# Mutating a nanobody against a bacterial 2Fe-2S ferredoxin

The target was a bacterial 2Fe-2S ferredoxin: MAEFKHVFVCVQDRPPGHPQGSCAQRGSREVFQAFMEKIQTDPQLFMTTVITPTGCMNACMMGPVVVVYPDGVWYGQVKPEDVDEIVEKHLKGGEPVERLVISKGKPPGMF

The starting nanobody was: QVQLQESGGGLVQAGGSLRLSCAASGNTSGIINMGWYRQAPGKEREFVAAININGNTLYADSVKGRFTISRDNAKNTVYLQMNSLKPEDTAVYYCASDSFKYWGQGTQVTVSS

Predicted structure:
């Protein structure tokens, strides 16, 4: 079983009115903070997970975007409230949270 | 294959300090997270401190402010600086890596009153 997971959270910030928008405007910094709180309160999760904030991964229109590797699972429209479910089902349990998945195995297309 | 080797344990009086080292050898290019655990006689192994490749650290509440974890990536070594030691810190200290796949053999720390 793949035990280690690297979670990338898009925190790209852009001016209001930008055609693509930005994950930060959609609340992604709060999503990032929620993931960080999870690993900072659970030593087992800390040892199996790294959370990295990123710039645009070319999917901000579907943001906030979260990507989990090595699984290759891309999540969209992630809210801070979804973080517990992603941690428990996917990061600990190995099962993607399907309602939030926008792509598996590759980055999402432009549509 | 990774081997972890702890060193730096010993006997110290309460209030004293020790520095533990955990050196990783073998195929170490993929090591991302390293941590320290301890086990006192008759107790379960418990978390002490961890550090990841991004430099984030985590400490058990019982050691915050007294213990400091650091890593030297060039040497593939993680250190645990233990200050203000107490008798309840007496245990075998183990280092672990990457989802607990690799463990060292342990080093004894004994804190006398």
């Amino acid at each position: 079983m793949a035990e280690f997971k690297h979670v990338f959270v898009c925190v790209q910030d852009r001016p209001p009115g930008h055609p693509q928008g930005s994950c930060a405007q959609r609340g992604s910094r709060e999503v990032f903070q929620a993931f960080m709180e999870k690993i900072q309160t659970d030593p087992q999760l800390f040892m199996t997970t790294v959370i990295t904030p990123t710039g645009c991964m070319n999917a901000c229109m579907m943001g906030p975007v979260v990507v989990v590797y090595p699984d290759g699972v891309w999540y969209g429209q992630v809210k801070p409230e979804d973080v517990d479910e992603i941690v428990e089902k996917h990061l600990k349990g190995g099962e993607p949270v399907e309602r939030l998945v926008i792509s598996k195995g590759k980055p999402p297309g432009m549509f | 294959q990774v081997q972890l080797q702890e060193s730096g344990g010993g006997l110290v009086q309460a209030g004293g300090s020790l520095r533990l080292s955990c050196a990783a050898s073998g195929n170490t290019s993929g090591i991302i997270n390293m941590g320290w655990y301890r086990q006192a006689p008759g107790k379960e192994r418990e978390f002490v401190a961890a550090i990841n490749i991004n430099g984030n650290t985590l400490y058990a509440d019982s050691v915050k402010g007294r213990f400091t974890i650091s890593r030297d990536n060039a040497k593939n070594t993680v250190y645990l600086q233990m200050n203000s030691l107490k008798p309840e810190d007496t245990a075998v200290y183990y280092c672990a890596s990457d989802s607990f796949k690799y463990w060292g053999q342990g080093t004894q720390v004994t804190v006398s009153s």

The site included helical target residues such as Q40, P43, F46 and M47, a strand running from V50 to T52, and the N-terminal residues M1 to F4. Numbering is sequential along each chain, with no antibody scheme.

Nothing here was measured: all structures and binding effects are computational predictions. Each variant was made from, and compared with, the best design so far, called the working design. Mutations are always in the binder.

## N33->L and F100->S

In CDR1, N33 hydrogen-bonded to the backbone of target F46 and M47 and rested against M47. In CDR3, F100 touched target Q44 and M47. With both mutations, predicted recognition of the target deteriorated sharply.

No reliable pose emerged. Both positions bordered target M47, so disturbing them together may have been too much.

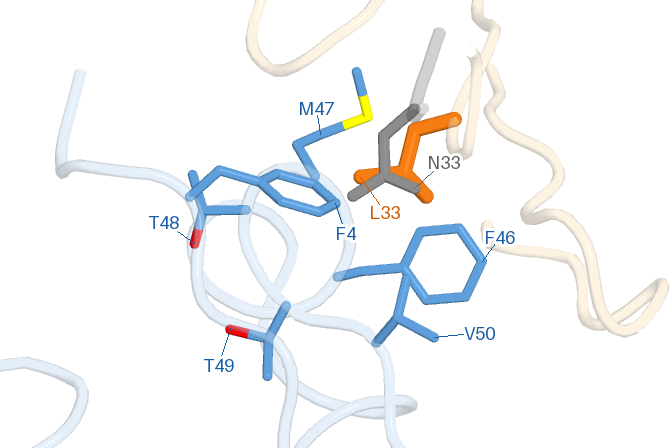
N33->L near target F4, F46 and M47, with the old side chain gray, the new one orange and target residues blue. Only one of the repeated predictions is pictured each time, with dashes for its possible hydrogen bonds; only those that persist from model to model count as bonds in the text.

## N52->G and S99->D

N52 in CDR2 lay against target F46, while S99 in CDR3 touched target T48 and made a backbone-to-backbone hydrogen bond with target M47. This pair left predicted binding about the same, and the working design stayed.

G52 hardly reached F46, but D99 kept the backbone bond and met target F4. Binder N56 gained a hydrogen bond to target Q40, while binder N54 lost one to target T52. Gains and losses perhaps cancelled.

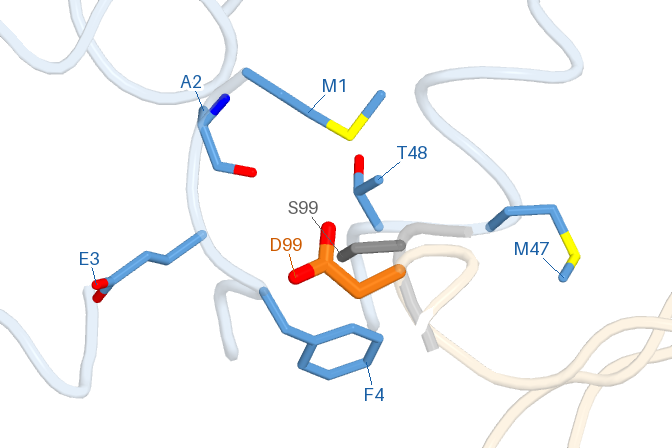
S99->D beside target F4, M47 and T48.

## N33->Y and A50->T

N33 bonded to the target backbone at F46 and M47, and A50 in CDR2 sat against the F46 side chain. Given these mutations, the model expected greatly diminished binding.

The variant had no dependable pose. Both replacements were larger, and either could have crowded target F46.

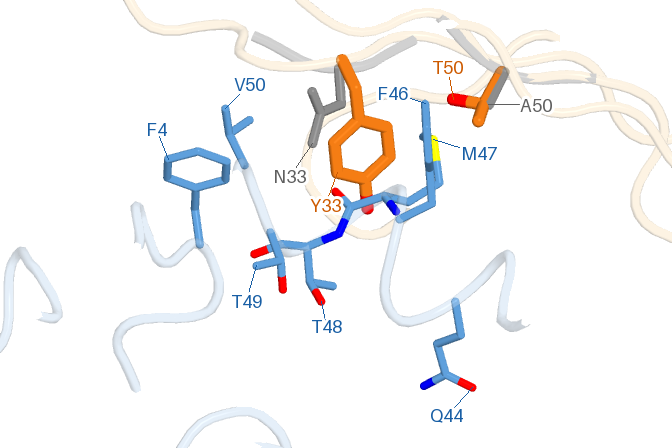
N33->Y and A50->T overlaid on the earlier pose, near target F46 and M47.

## G55->D and F100->L

G55 in CDR2 had no lasting target contact, whereas F100 touched target Q44 and M47. The mutated complex was predicted to be tighter, and this became the working design.

D55 also made no steady contact. L100 kept M47 but let go of Q44, and binder N33 lost a bond to the target F46 backbone. An aromatic ring was evidently unnecessary at 100, but the contacts did not explain the gain.

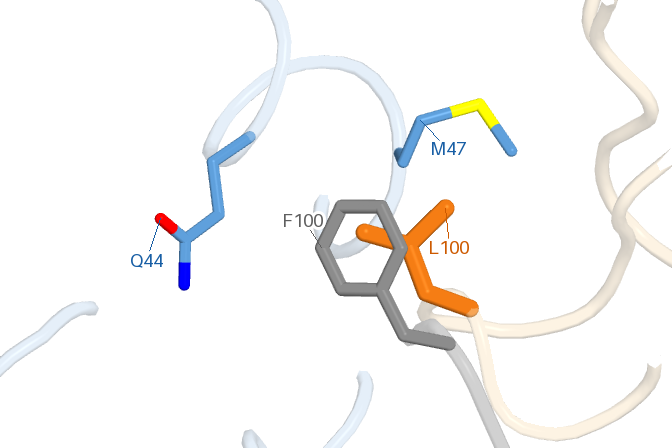
F100->L beside target Q44 and M47.

## I32->Y and M34->I

In CDR1, I32 leaned on target F4 and V50, and M34 only grazed target M47. Predicted recognition improved with these mutations, and both were carried forward.

Y32 touched F4 alone, I34 still just brushed M47, and binder S99 lost target T48. Aromatic contact with F4 or a better-supported loop might have helped, though neither mutation was tested alone.

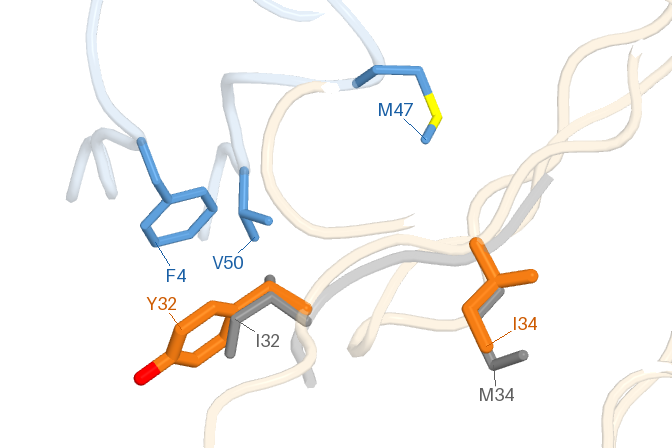
I32->Y and M34->I with target F4, M47 and V50.

## N56->G and L58->I

In CDR2, N56 rested on target F46, and L58 covered target Q40, P43 and F46. Changing them hurt predicted binding, so the variant was dropped.

I58 added target T41, but G56 nearly lost F46. Binder I53 left target V50, and binder N54 lost its hydrogen bonds to target I51 and T52. Glycine may have loosened the loop along that strand.

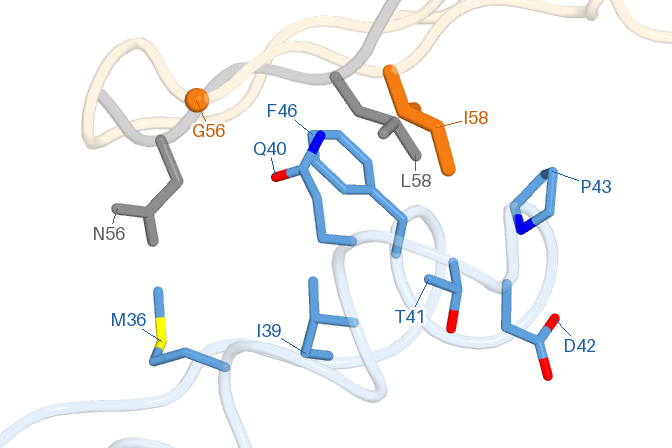
N56->G and L58->I near target Q40, T41, P43 and F46.

## N56->T and L58->I

Here threonine replaced N56 beside target F46, and isoleucine again replaced L58 over target Q40, P43 and F46. The model expected diminished binding, and neither mutation was kept.

T56 reached target M36, Q40 and F46, and I58 again added T41, so broader contact was not enough. The shared isoleucine, which branches close to the backbone, may have fitted less well, although position 56 changed both times too.

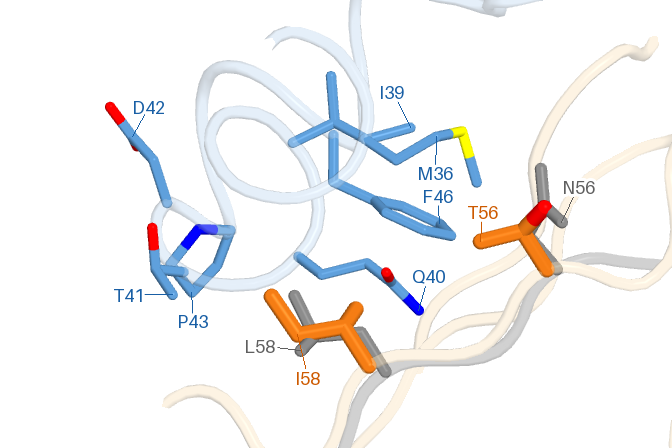
N56->T and L58->I near target M36, Q40, T41 and F46.

## I51->L and N54->D

I51 in CDR2 scarcely met target F46. N54 hydrogen-bonded to target T52 and the backbone of target I51. This complex was predicted to be much looser than the working design's.

L51 remained marginal, while D54 lost both bonds. Binder I53 and L58 also lost target V50 and Q40, respectively. Aspartate lacks asparagine's side-chain hydrogen-bond donor and adds a charge, which plausibly unseated CDR2.

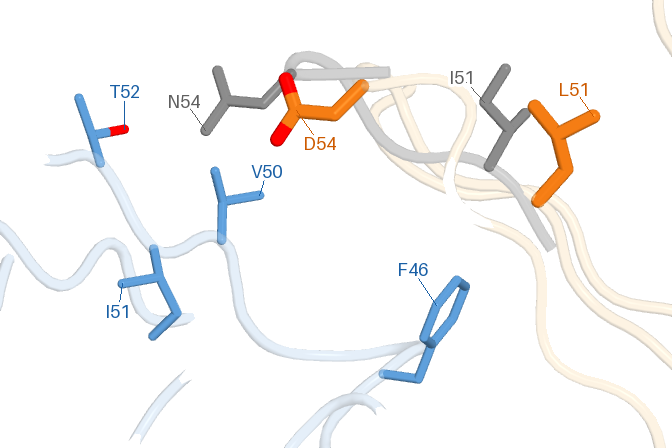
I51->L and N54->D with target F46, V50, I51 and T52.

## A50->V and I51->Q

A50 sat against target F46, which the binder's I51 only skimmed. With these substitutions, predicted recognition fell steeply.

No trustworthy pose was found. Valine may have been too bulky beside F46, or polar glutamine may have disrupted the base of CDR2.

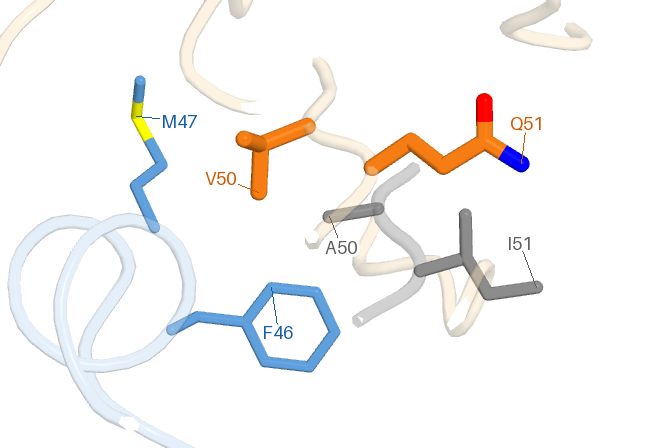
A50->V and I51->Q near target F46 and M47.

## N33->V and L100->A

At this stage N33 bonded to the target F46 backbone and, like L100, touched target M47. These mutations helped predicted binding and joined the working design.

V33 nestled against both F46 and M47, and A100 touched target M1. Binder Y37, N52 and D98 gained contact with target M47, V50 and F4, respectively. Compact nonpolar side chains may have let the surfaces settle closer, which would also fit the earlier trouble with the larger leucine and tyrosine at 33.

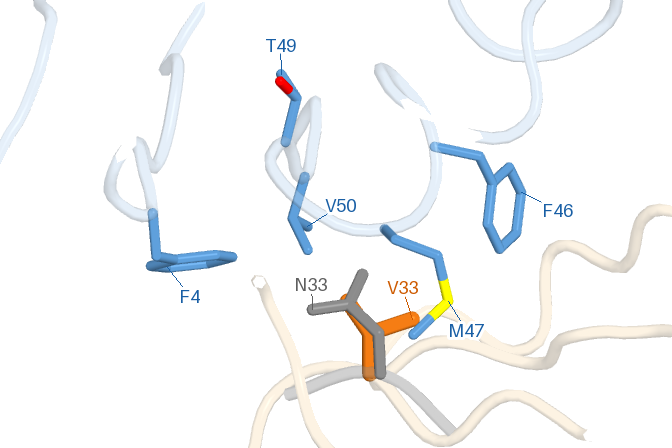
N33->V among target F4, F46, M47 and V50.

## N54->Y and S99->G

N54 bonded to target I51 and T52. S99 now hydrogen-bonded to the backbone of target A2 and F4, as well as M47. Given this pair, the model expected far weaker binding, and it was rejected.

Y54 touched target V50 and bonded to T52, but lost the I51 bond. G99 kept only the M47 bond, and binder A100 lost target M1. Removing serine's hydroxyl probably released the target's N-terminus.

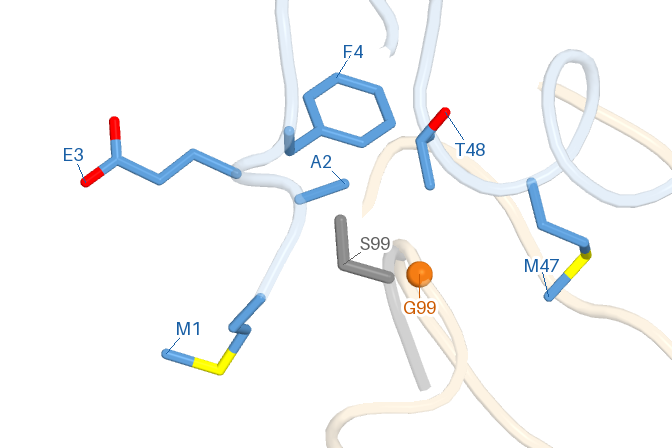
S99->G with target M1, A2, F4 and M47.

## D98->R and S99->T

In CDR3, D98 lay against target F4, next to S99 and its bonds to target A2, F4 and M47. The resulting complex was predicted to be far looser.

R98 touched M47 instead, and T99 met F4 without any of serine's bonds. Binder Y37 and A100 lost target M47 and M1, respectively. Threonine retains a hydroxyl, so its extra methyl or the long, positive arginine may have displaced the loop.

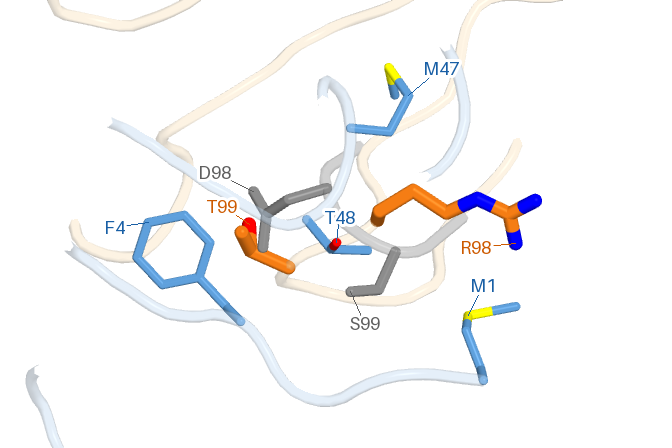
D98->R and S99->T near target M1, F4 and M47, with the old binder overlaid on the new pose.

## A50->W and S99->L

A50 adjoined target F46, and S99 bonded to target A2, F4 and M47. Predicted recognition deteriorated badly with these replacements.

The model could not place the binder with confidence. Two small interface residues had become bulky and hydrophobic, probably beyond the available room.

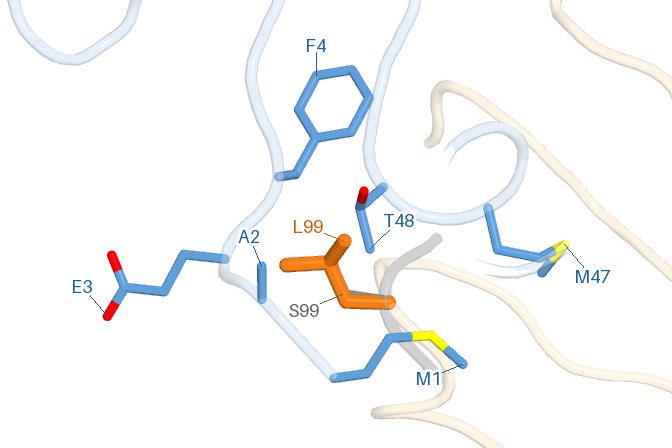
S99->L overlaid on the earlier pose, near target A2, F4 and M47.

## A96->M and S99->W

A96 in CDR3 lightly brushed target M47, while S99 linked target A2, F4 and M47. This combination severely hurt predicted binding.

M96 still hardly reached M47, and W99 had no stable target contact. Binder Y32 shifted from target F4 to V50, and binder N54 lost its bond to target I51. Tryptophan likely could not fit where serine had.

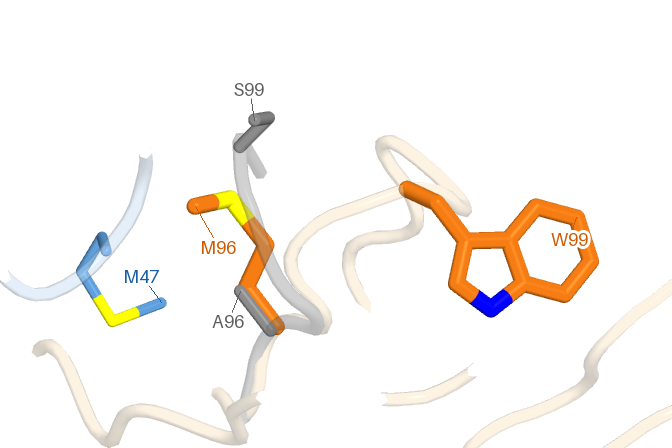
A96->M and S99->W near target M47, with the old binder overlaid on the new pose.

## Y32->R and N56->F

Y32 rested on target F4, and N56 on target F46. The model expected reduced binding from these mutations, leaving the working design unchanged.

R32 still touched F4 and F56 added target M36, but binder S99 lost its bond to the F4 backbone. Arginine may have disturbed that corner, and the added ring at 56 brought no evident compensation.

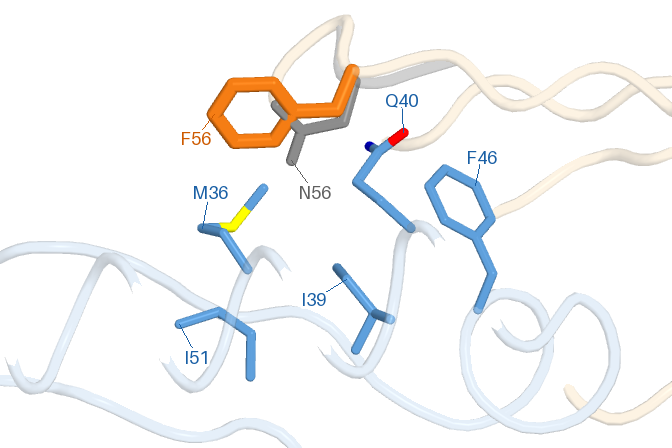
N56->F with target M36, Q40 and F46.

## N52->H and A96->L

N52 touched target F46 and V50, while A96 just reached target M47. This complex was predicted to be looser, and the variant was set aside.

H52 kept those contacts and added hydrogen bonds to the backbone of target F46 and T49. L96 only grazed target M1 and M47. Binder N54, however, lost both strand bonds, and binder S99 lost its bond to target A2. The larger residues may have shifted the fit at the expense of existing bonds.

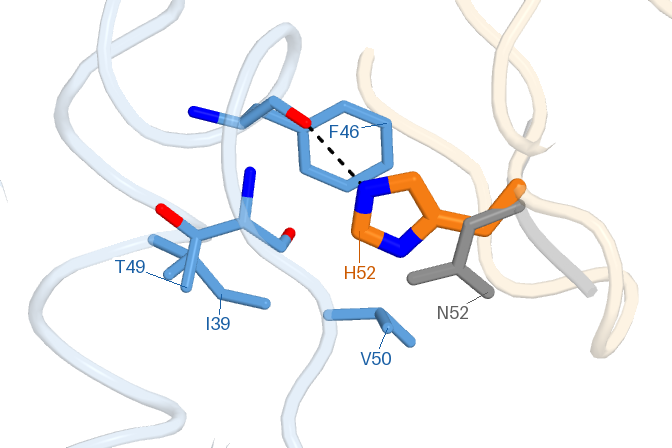
N52->H beside target F46, T49 and V50.

## N56->F and S99->G

N56 lay on target F46, and S99 bonded to target A2, F4 and M47. With both replaced, predicted recognition dropped greatly.

F56 again reached target M36, and G99 again kept only the M47 bond. As in the other S99->G variant, binder N52 lost target V50 and binder A100 lost target M1. That repetition, and the milder loss when N56->F accompanied Y32->R, pointed toward the missing serine.

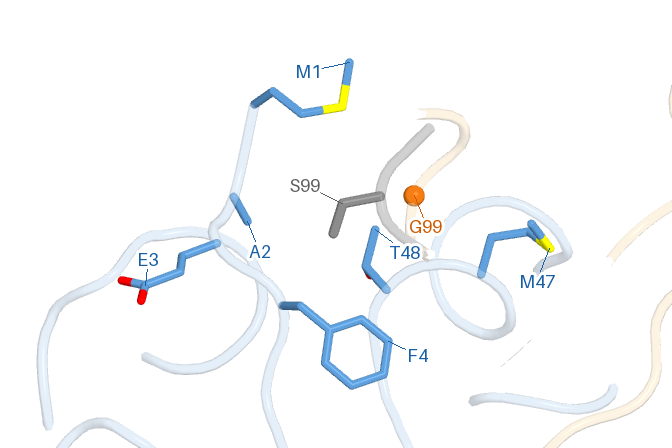
S99->G beside target A2, F4 and M47.

## A50->Y and L58->W

A50 and L58 both touched target F46, with L58 also covering target Q40 and P43. The two aromatic replacements did great harm to predicted binding.

No convincing pose remained. Two large rings probably left too little space for target F46.

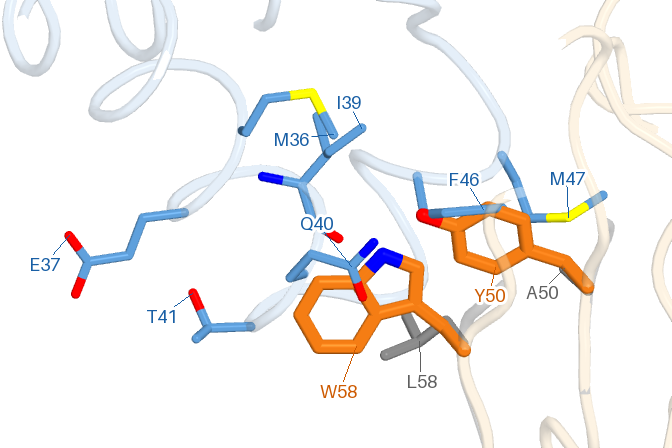
A50->Y and L58->W overlaid on the earlier pose, near target Q40, F46 and M47.

## The final design

The best design overall came from the N33->V and L100->A variant: QVQLQESGGGLVQAGGSLRLSCAASGNTSGIYVIGWYRQAPGKEREFVAAININDNTLYADSVKGRFTISRDNAKNTVYLQMNSLKPEDTAVYYCASDSAKYWGQGTQVTVSS

Relative to the start, it carried I32->Y, N33->V, M34->I, G55->D and F100->A. It was predicted to bind far better, with a confidently modelled interface.

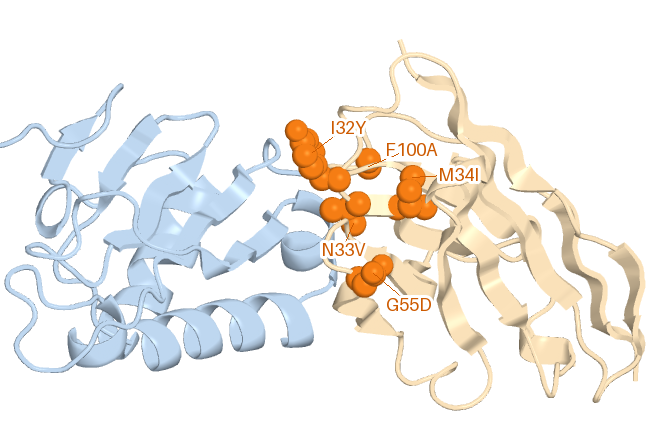
The final complex, with the target pale blue, the binder pale orange and side chains that differ from the start as orange spheres.

## What this target wants

The predictions favored a close, compact fit around target F46 and M47. On the binder, that meant a small hydrophobic valine at 33, alanine at 50, asparagine at 52 and 56, and leucine at 58. Binder framework residues Y37 and F47 supported it by touching target M47 and P43, respectively.

At one edge, the predictions favored binder N54, an uncharged amide that hydrogen-bonded to the target's strand at I51 and T52. At the other, they favored the small hydroxyl side chain of binder S99, which tied in the backbone of target A2 and F4. Nearby, binder Y32 and D98 met target F4, and the small A100 met target M1.

The predictions argued against enlarging binder position 50, since every such variant lost a reliable pose. They also disfavored glycine or bulky residues at 99, aspartate or tyrosine at 54, and extra contact at 56 or 58 for its own sake. All mutations came in pairs, so these single-position preferences remain inferences.